Mutating a minibinder against ribosome-recycling factor

The target was ribosome-recycling factor from Porphyromonas gingivalis.

Target sequence: MEIKELIAKATANMEKAVEYLDEQLSHVRAGKASPKLLDGIMVMYYGNATPLTQVASINTPDAKTIVVTPWERSLIKDIEKAIMDSPLGITPENNGELIRLGLPPLTEERRRQLVKQTKGDAEDAKVSVRNARRDAIDAIKKSVKTDGTPEDVAKDAEAEMQKVHDRYIKKIDELFAEKEKEIMTV

Starting binder: MEIWERYKSLSPEEQDAYRREQARKIGSSYLEQQLKNIIRLVEEYEANPDDPQVRERARRNVHILKEFYELFYGNEEAEAYRLIEQLVALVDQ

A model of the two together, with the target as the first chain:
Amino acid sequence: MEIKELIAKATANMEKAVEYLDEQLSHVRAGKASPKLLDGIMVMYYGNATPLTQVASINTPDAKTIVVTPWERSLIKDIEKAIMDSPLGITPENNGELIRLGLPPLTEERRRQLVKQTKGDAEDAKVSVRNARRDAIDAIKKSVKTDGTPEDVAKDAEAEMQKVHDRYIKKIDELFAEKEKEIMTV
Amino acid sequence: MEIWERYKSLSPEEQDAYRREQARKIGSSYLEQQLKNIIRLVEEYEANPDDPQVRERARRNVHILKEFYELFYGNEEAEAYRLIEQLVALVDQ
Repeated sequence: MEIKELIAKATANMEKAVEYLDEQLSHVRAGKASPKLLDGIMVMYYGNATPLTQVASINTPDAKTIVVTPWERSLIKDIEKAIMDSPLGITPENNGELIRLGLPPLTEERRRQLVKQTKGDAEDAKVSVRNARRDAIDAIKKSVKTDGTPEDVAKDAEAEMQKVHDRYIKKIDELFAEKEKEIMTV
Repeated sequence: MEIWERYKSLSPEEQDAYRREQARKIGSSYLEQQLKNIIRLVEEYEANPDDPQVRERARRNVHILKEFYELFYGNEEAEAYRLIEQLVALVDQ
């Protein structure tokens, strides 16, 4: 495998590590409103216990608010009662057309846990980036023996892999810092 | 099940104080009403163990609270979380 291909392979693997981290961070729950929070609420509809999602539209206009809009206005009092009777402990705000739910903030303990989880995910990504660099450097060194690659070409390639590695480590640090700031402000 | 049995042995005034103290300890006033709501459902289940609708309502709601607690409160070493786990075990039997 040519030196150029070894560098490209390692760079692609480092990019995958950063993309995976970005995906993991997108799933870190930072106390944001989600319709999933209402998944277990049942409303009596024509004598049947019916999931709330089947009798209402559930929207999240911002991170701390859930809005429930009944398909049929006549259901709004039944929906309000179902929410009041639920374990959420949230007093619904009923204006006659829709219901608003204000979510509590994360506790300090939950924020601490999420920051710790996020830091762990970032360190795992850095390990993957370091492994990709190490594998490339090992293959570059081997190519001197097996493919006759000049030693000065190999040394330049190793220096380039270090520069690429440092760039991806910095990107991981930036992703972590941005997520940490988000967790601390929710 | 020792936290649940201890709770049930408390007077109504002591139960109210207990729920307030648990909410204070974890840092969310929402927990006080949340516990009150699911405890009422679990007590209905214990009074009507042969009614599958009562059992399913208790089971569904205790699991919802457990998930909410994990998402928003996070302190799983706290007595309140251990109580919730005992209630999960009770309704899942």

All structures and binding outcomes below were computed, and none was measured in an experiment.

Introducing Y to M at position 30 and F to K at position 72 gave a large decline in predicted binding. Binder Y30 had rested against target I90 and P104, and binder F72 against target G31, L37, L103 and P104. The mutant could not be placed reliably. A charge probably suited that nonpolar patch poorly, though the two mutations were not separated.

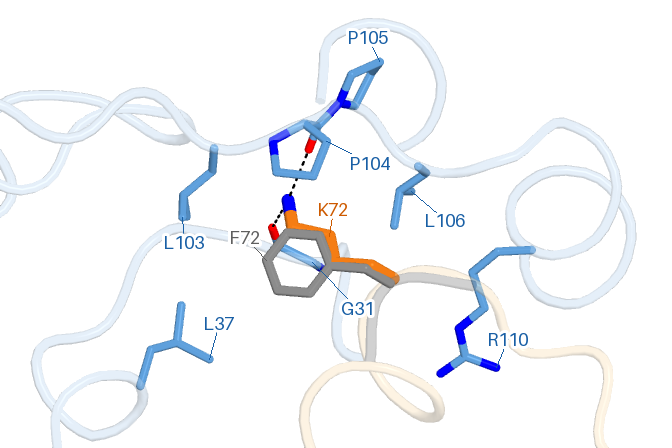
F to K at position 72, old side chain gray and new orange, with target residues including L37, L103 and P104 in blue. Each close-up shows one of several predicted models, with close polar atoms joined by dashes; a bond that most other predictions lack is treated as absent in the text.

Against the target, Q to L at position 34 made for a worse predicted binder. The glutamine, on helix 3, had hydrogen-bonded to the backbone of target L88. Leucine's side chain cannot form that bond, and it found no lasting contact.

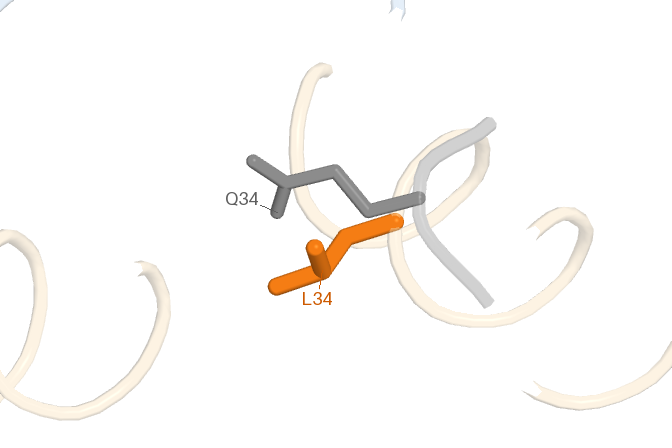
Q to L at position 34, with the old binder overlaid on the new pose and no target residue near enough to draw.

After E to K at position 67 and L to E at position 71, both on helix 4, modelled affinity was higher. Position 67 made no steady contact either way. Binder L71 had leaned on target R29, whereas E71 met target A30 and hydrogen-bonded to the G31 backbone, a plausible source of the gain. Both mutations entered the baseline.

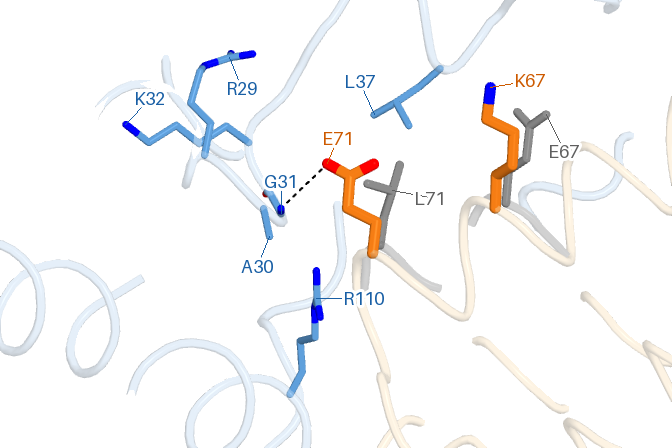
L to E at position 71 and E to K at position 67, with target R29, A30 and G31.

The binder with R to M at position 40 and L to N at position 65 was predicted to be a far weaker hit than the baseline. Binder R40's salt bridge to target D85 disappeared. N65 bonded to the backbone of target P87, which leucine had only grazed, but this apparently could not offset losing the charge pair or the leucine.

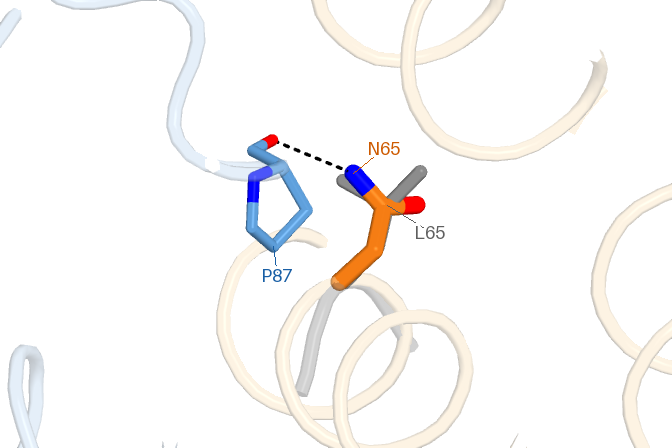
L to N at position 65, with target P87.

With N to Q at position 61 and E to V at position 71, computed affinity fell far below the baseline. Position 61 still touched target P87. Valine lost the contacts with target A30 and G31, and its branched shape may also have suited the helix poorly.

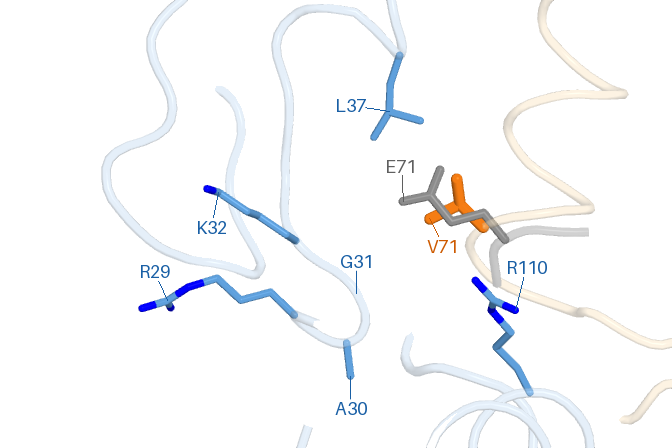
E to V at position 71, with target A30, G31 and R110.

Changing L to M at position 65 and E to Q at position 71 made the design bind worse in the prediction. Methionine, like leucine, only brushed target P87. Glutamine lost the contacts with target A30 and G31 despite matching glutamate's size, suggesting that charge mattered.

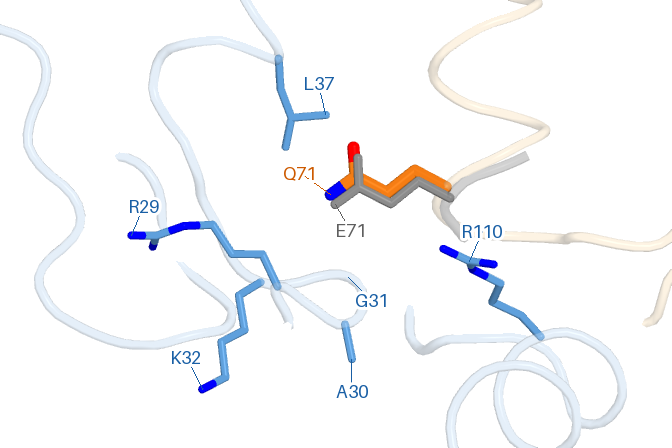
E to Q at position 71, with target A30, G31 and R110.

Introducing Y to N at position 30 and I to L at position 39 improved predicted binding. The tyrosine had covered target I90, L103 and P104 and bonded to the G102 backbone. The smaller asparagine bonded to the backbone of target L88 and touched G89 and P104. Position 39 stayed off the interface, making N30 the likelier cause. Both mutations joined the baseline.

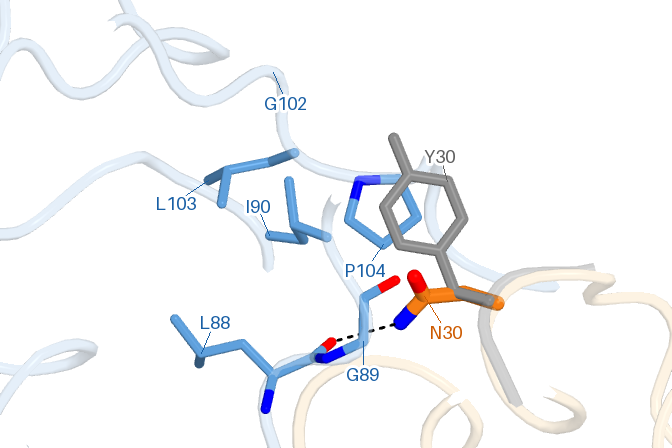
Y to N at position 30, with target L88, G89, I90 and P104.

Together, F to T at position 72 and Y to T at position 73 made for a far worse predicted binder, with no dependable pose. Binder F72 had occupied the patch around target L37 and L103, while Y73 lay against target T107. Threonines were probably too small to replace the two rings.

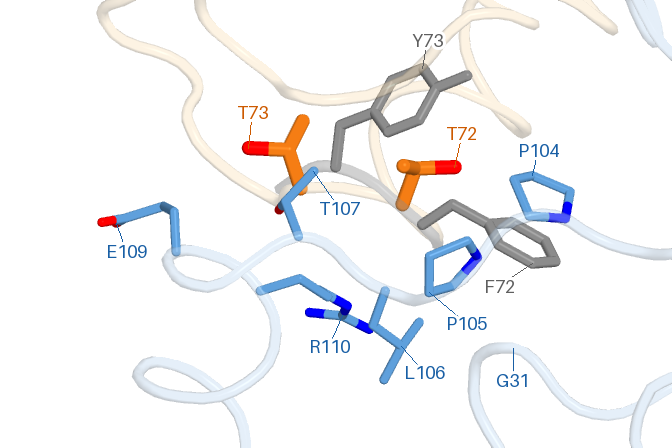
F to T at position 72 and Y to T at position 73, overlaid on the earlier pose, with target P104, L106 and T107.

After I to L at position 64 and E to D at position 71, expected affinity was lower. Position 64 kept target P87 and traded G40 for L37. Aspartate retained the charge but lost target A30 and G31, presumably because it was one carbon shorter.

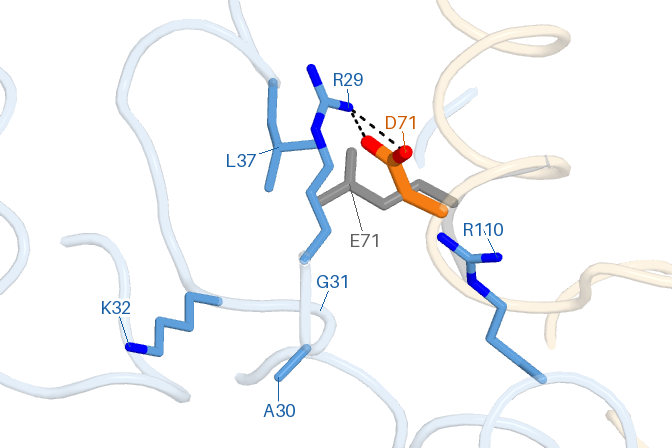
E to D at position 71, with target A30, G31 and R110.

The binder with N to Q at position 37 and F to L at position 72 was modelled as a hit comparable to the baseline. Binder Q37 kept a hydrogen bond to the backbone of target S86 but lost the one to M84. L72 covered less of the target, yet held on to L37 and the backbone bond with T107, so a smaller hydrophobe seemed tolerable. Neither mutation was kept.

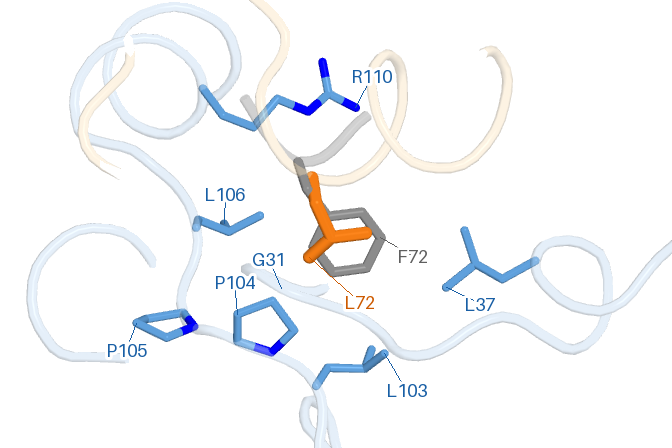
F to L at position 72, with target L37, L103 and P104.

With L to I at position 65 and E to L at position 71, predicted affinity dropped sharply from the baseline. Isoleucine sat more firmly on target P87, but leucine gave up target A30 and the hydrogen bond to G31, which may have outweighed the added packing.

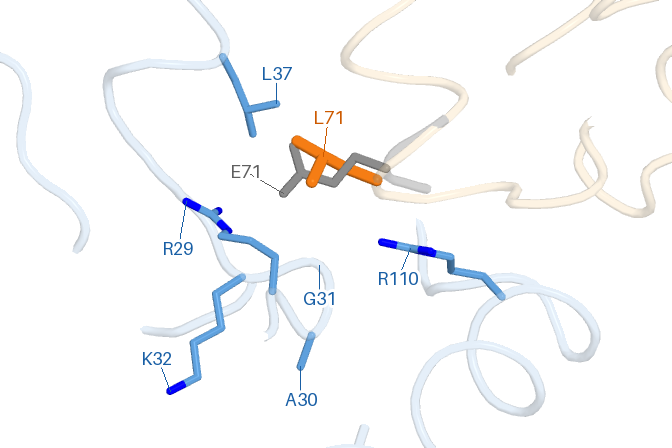
E to L at position 71, with target A30, G31 and R110.

Changing R to M at position 19 made the design bind better in the model. Neither residue, on helix 2, made steady contact with the target, so direct contacts did not explain the gain. The pose shifted, however. Binder G27 gained a backbone bond with target T107, and binder N37 bonded to the backbone of target P87. Binder E71 now formed a salt bridge with target R29 and a hydrogen bond to S34. This mutant became the baseline.

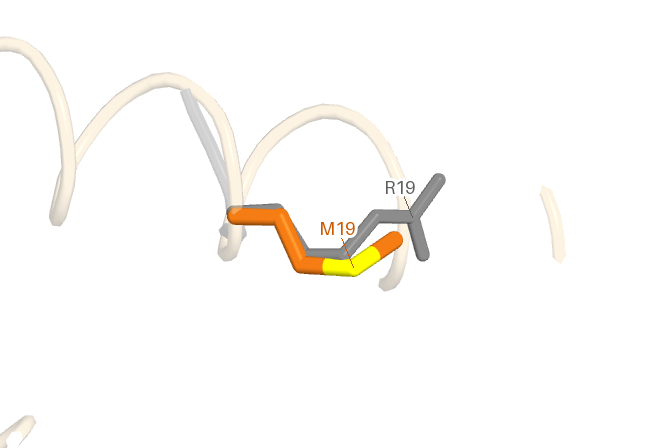
R to M at position 19, with the old binder overlaid on the new pose and no target residue near enough to draw.

Introducing E to Q at position 71 alone brought a large decline in predicted binding. The neutral amide lost the links to target R29 and S34, leaving only a bond from its backbone to target R110, and the pose moved. The carboxylate appeared to anchor the baseline's arrangement.

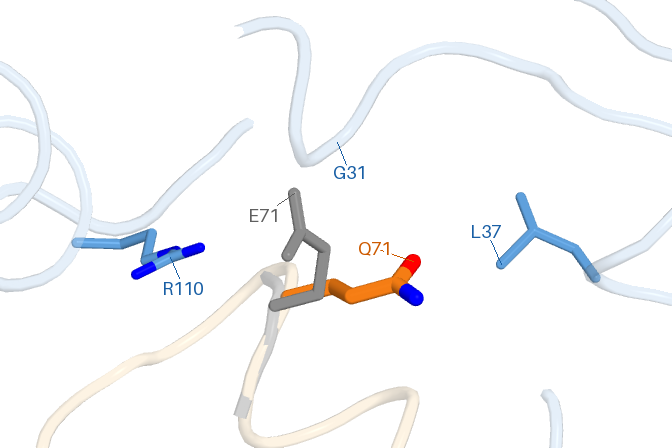
E to Q at position 71, with the old binder overlaid on the new pose beside target G31, L37 and R110.

Against the target, N to V at position 30 and E to D at position 71 made for a much worse predicted binder. Valine touched target G89 and P104 but lost the hydrogen bond to L88. Aspartate engaged neither target R29 nor S34, again suggesting too short a reach, and the pose shifted.

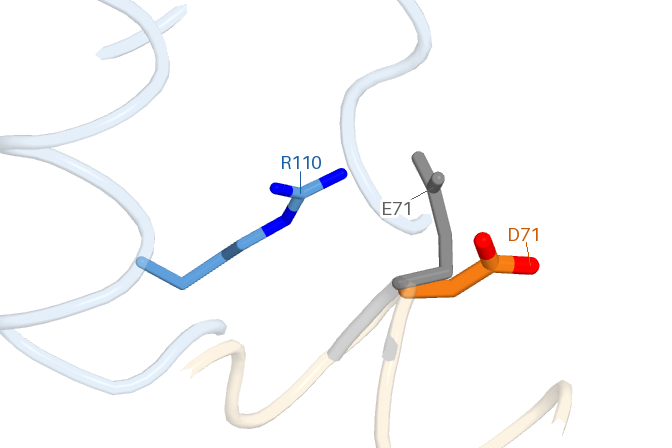
E to D at position 71, with the old binder overlaid on the new pose beside target R110.

After I to Y at position 38 and F to Y at position 72, computed affinity was far lower. Binder Y38 scarcely met target P87, where isoleucine had fitted. Y72 kept the ring's contacts and added a bond to the backbone of target P104, but binder E71 lost its bonds to target R29 and S34. Either larger side chain could have disturbed the fit.

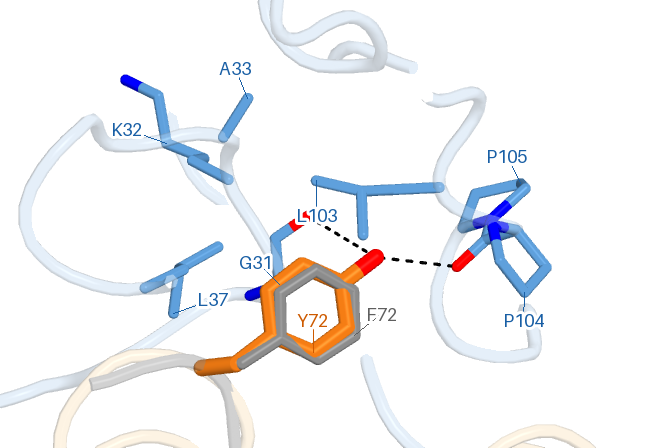
F to Y at position 72, with target G31, L37, L103 and P104.

The binder with E to L at position 71 and E to A at position 85 was predicted to be a far weaker hit than the baseline. Position 85, on helix 5, had no stable target contact in either form. Leucine could not pair with target R29 or S34 and the pose moved, pointing to position 71 as the likelier cause.

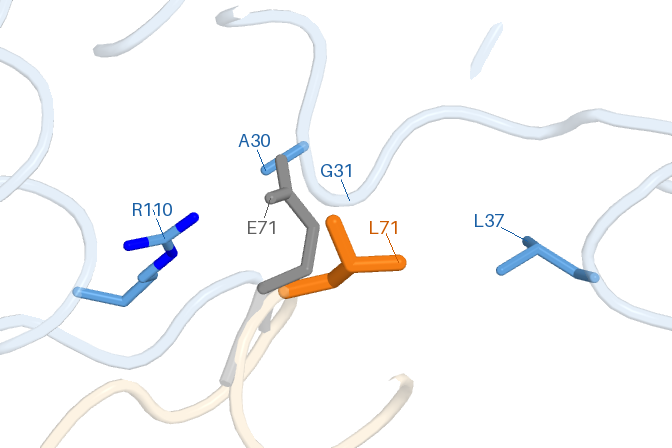
E to L at position 71, with the old binder overlaid on the new pose beside target A30, G31, L37 and R110.

The best design carried M19, N30, L39, K67 and E71. It had a confidently modelled interface and was predicted to bind far better than the starting binder.

Final binder: MEIWERYKSLSPEEQDAYMREQARKIGSSNLEQQLKNILRLVEEYEANPDDPQVRERARRNVHILKKFYEEFYGNEEAEAYRLIEQLVALVDQ

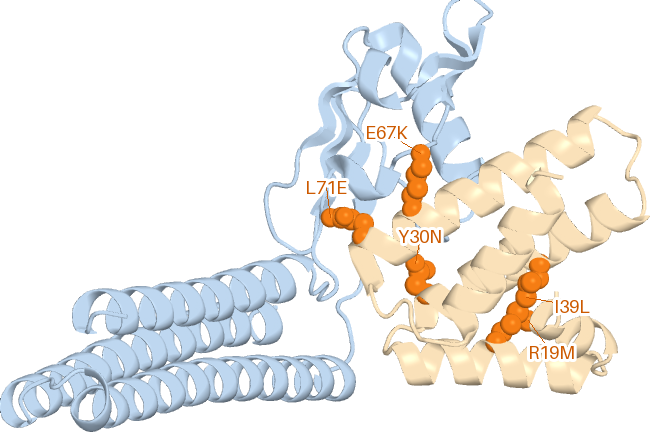
The final complex, target pale blue and binder pale orange, with side chains that differ from the start as orange spheres.

The predictions favored glutamate at binder position 71, with both the charge and the reach to engage target R29 and S34. Every mutant that replaced it with glutamine, aspartate, valine or leucine fared worse. Next to it, they favored a hydrophobe at position 72 against target L37: phenylalanine served and leucine was tolerated in an earlier pose, while paired mutations including lysine, threonine or tyrosine fared badly.

On helix 3, the predictions favored amides at positions 30, 34 and 37, bonding to the target backbone at P87 and L88, and disfavored mutants with aliphatic residues at 30 or 34. Binder I38, I64 and F68 supplied nonpolar packing around the same target loop, and Y73 lay against target L106. The predictions also supported keeping binder R40 and L65, tested only in paired mutations, and placing methionine at position 19, whose benefit appeared to be indirect.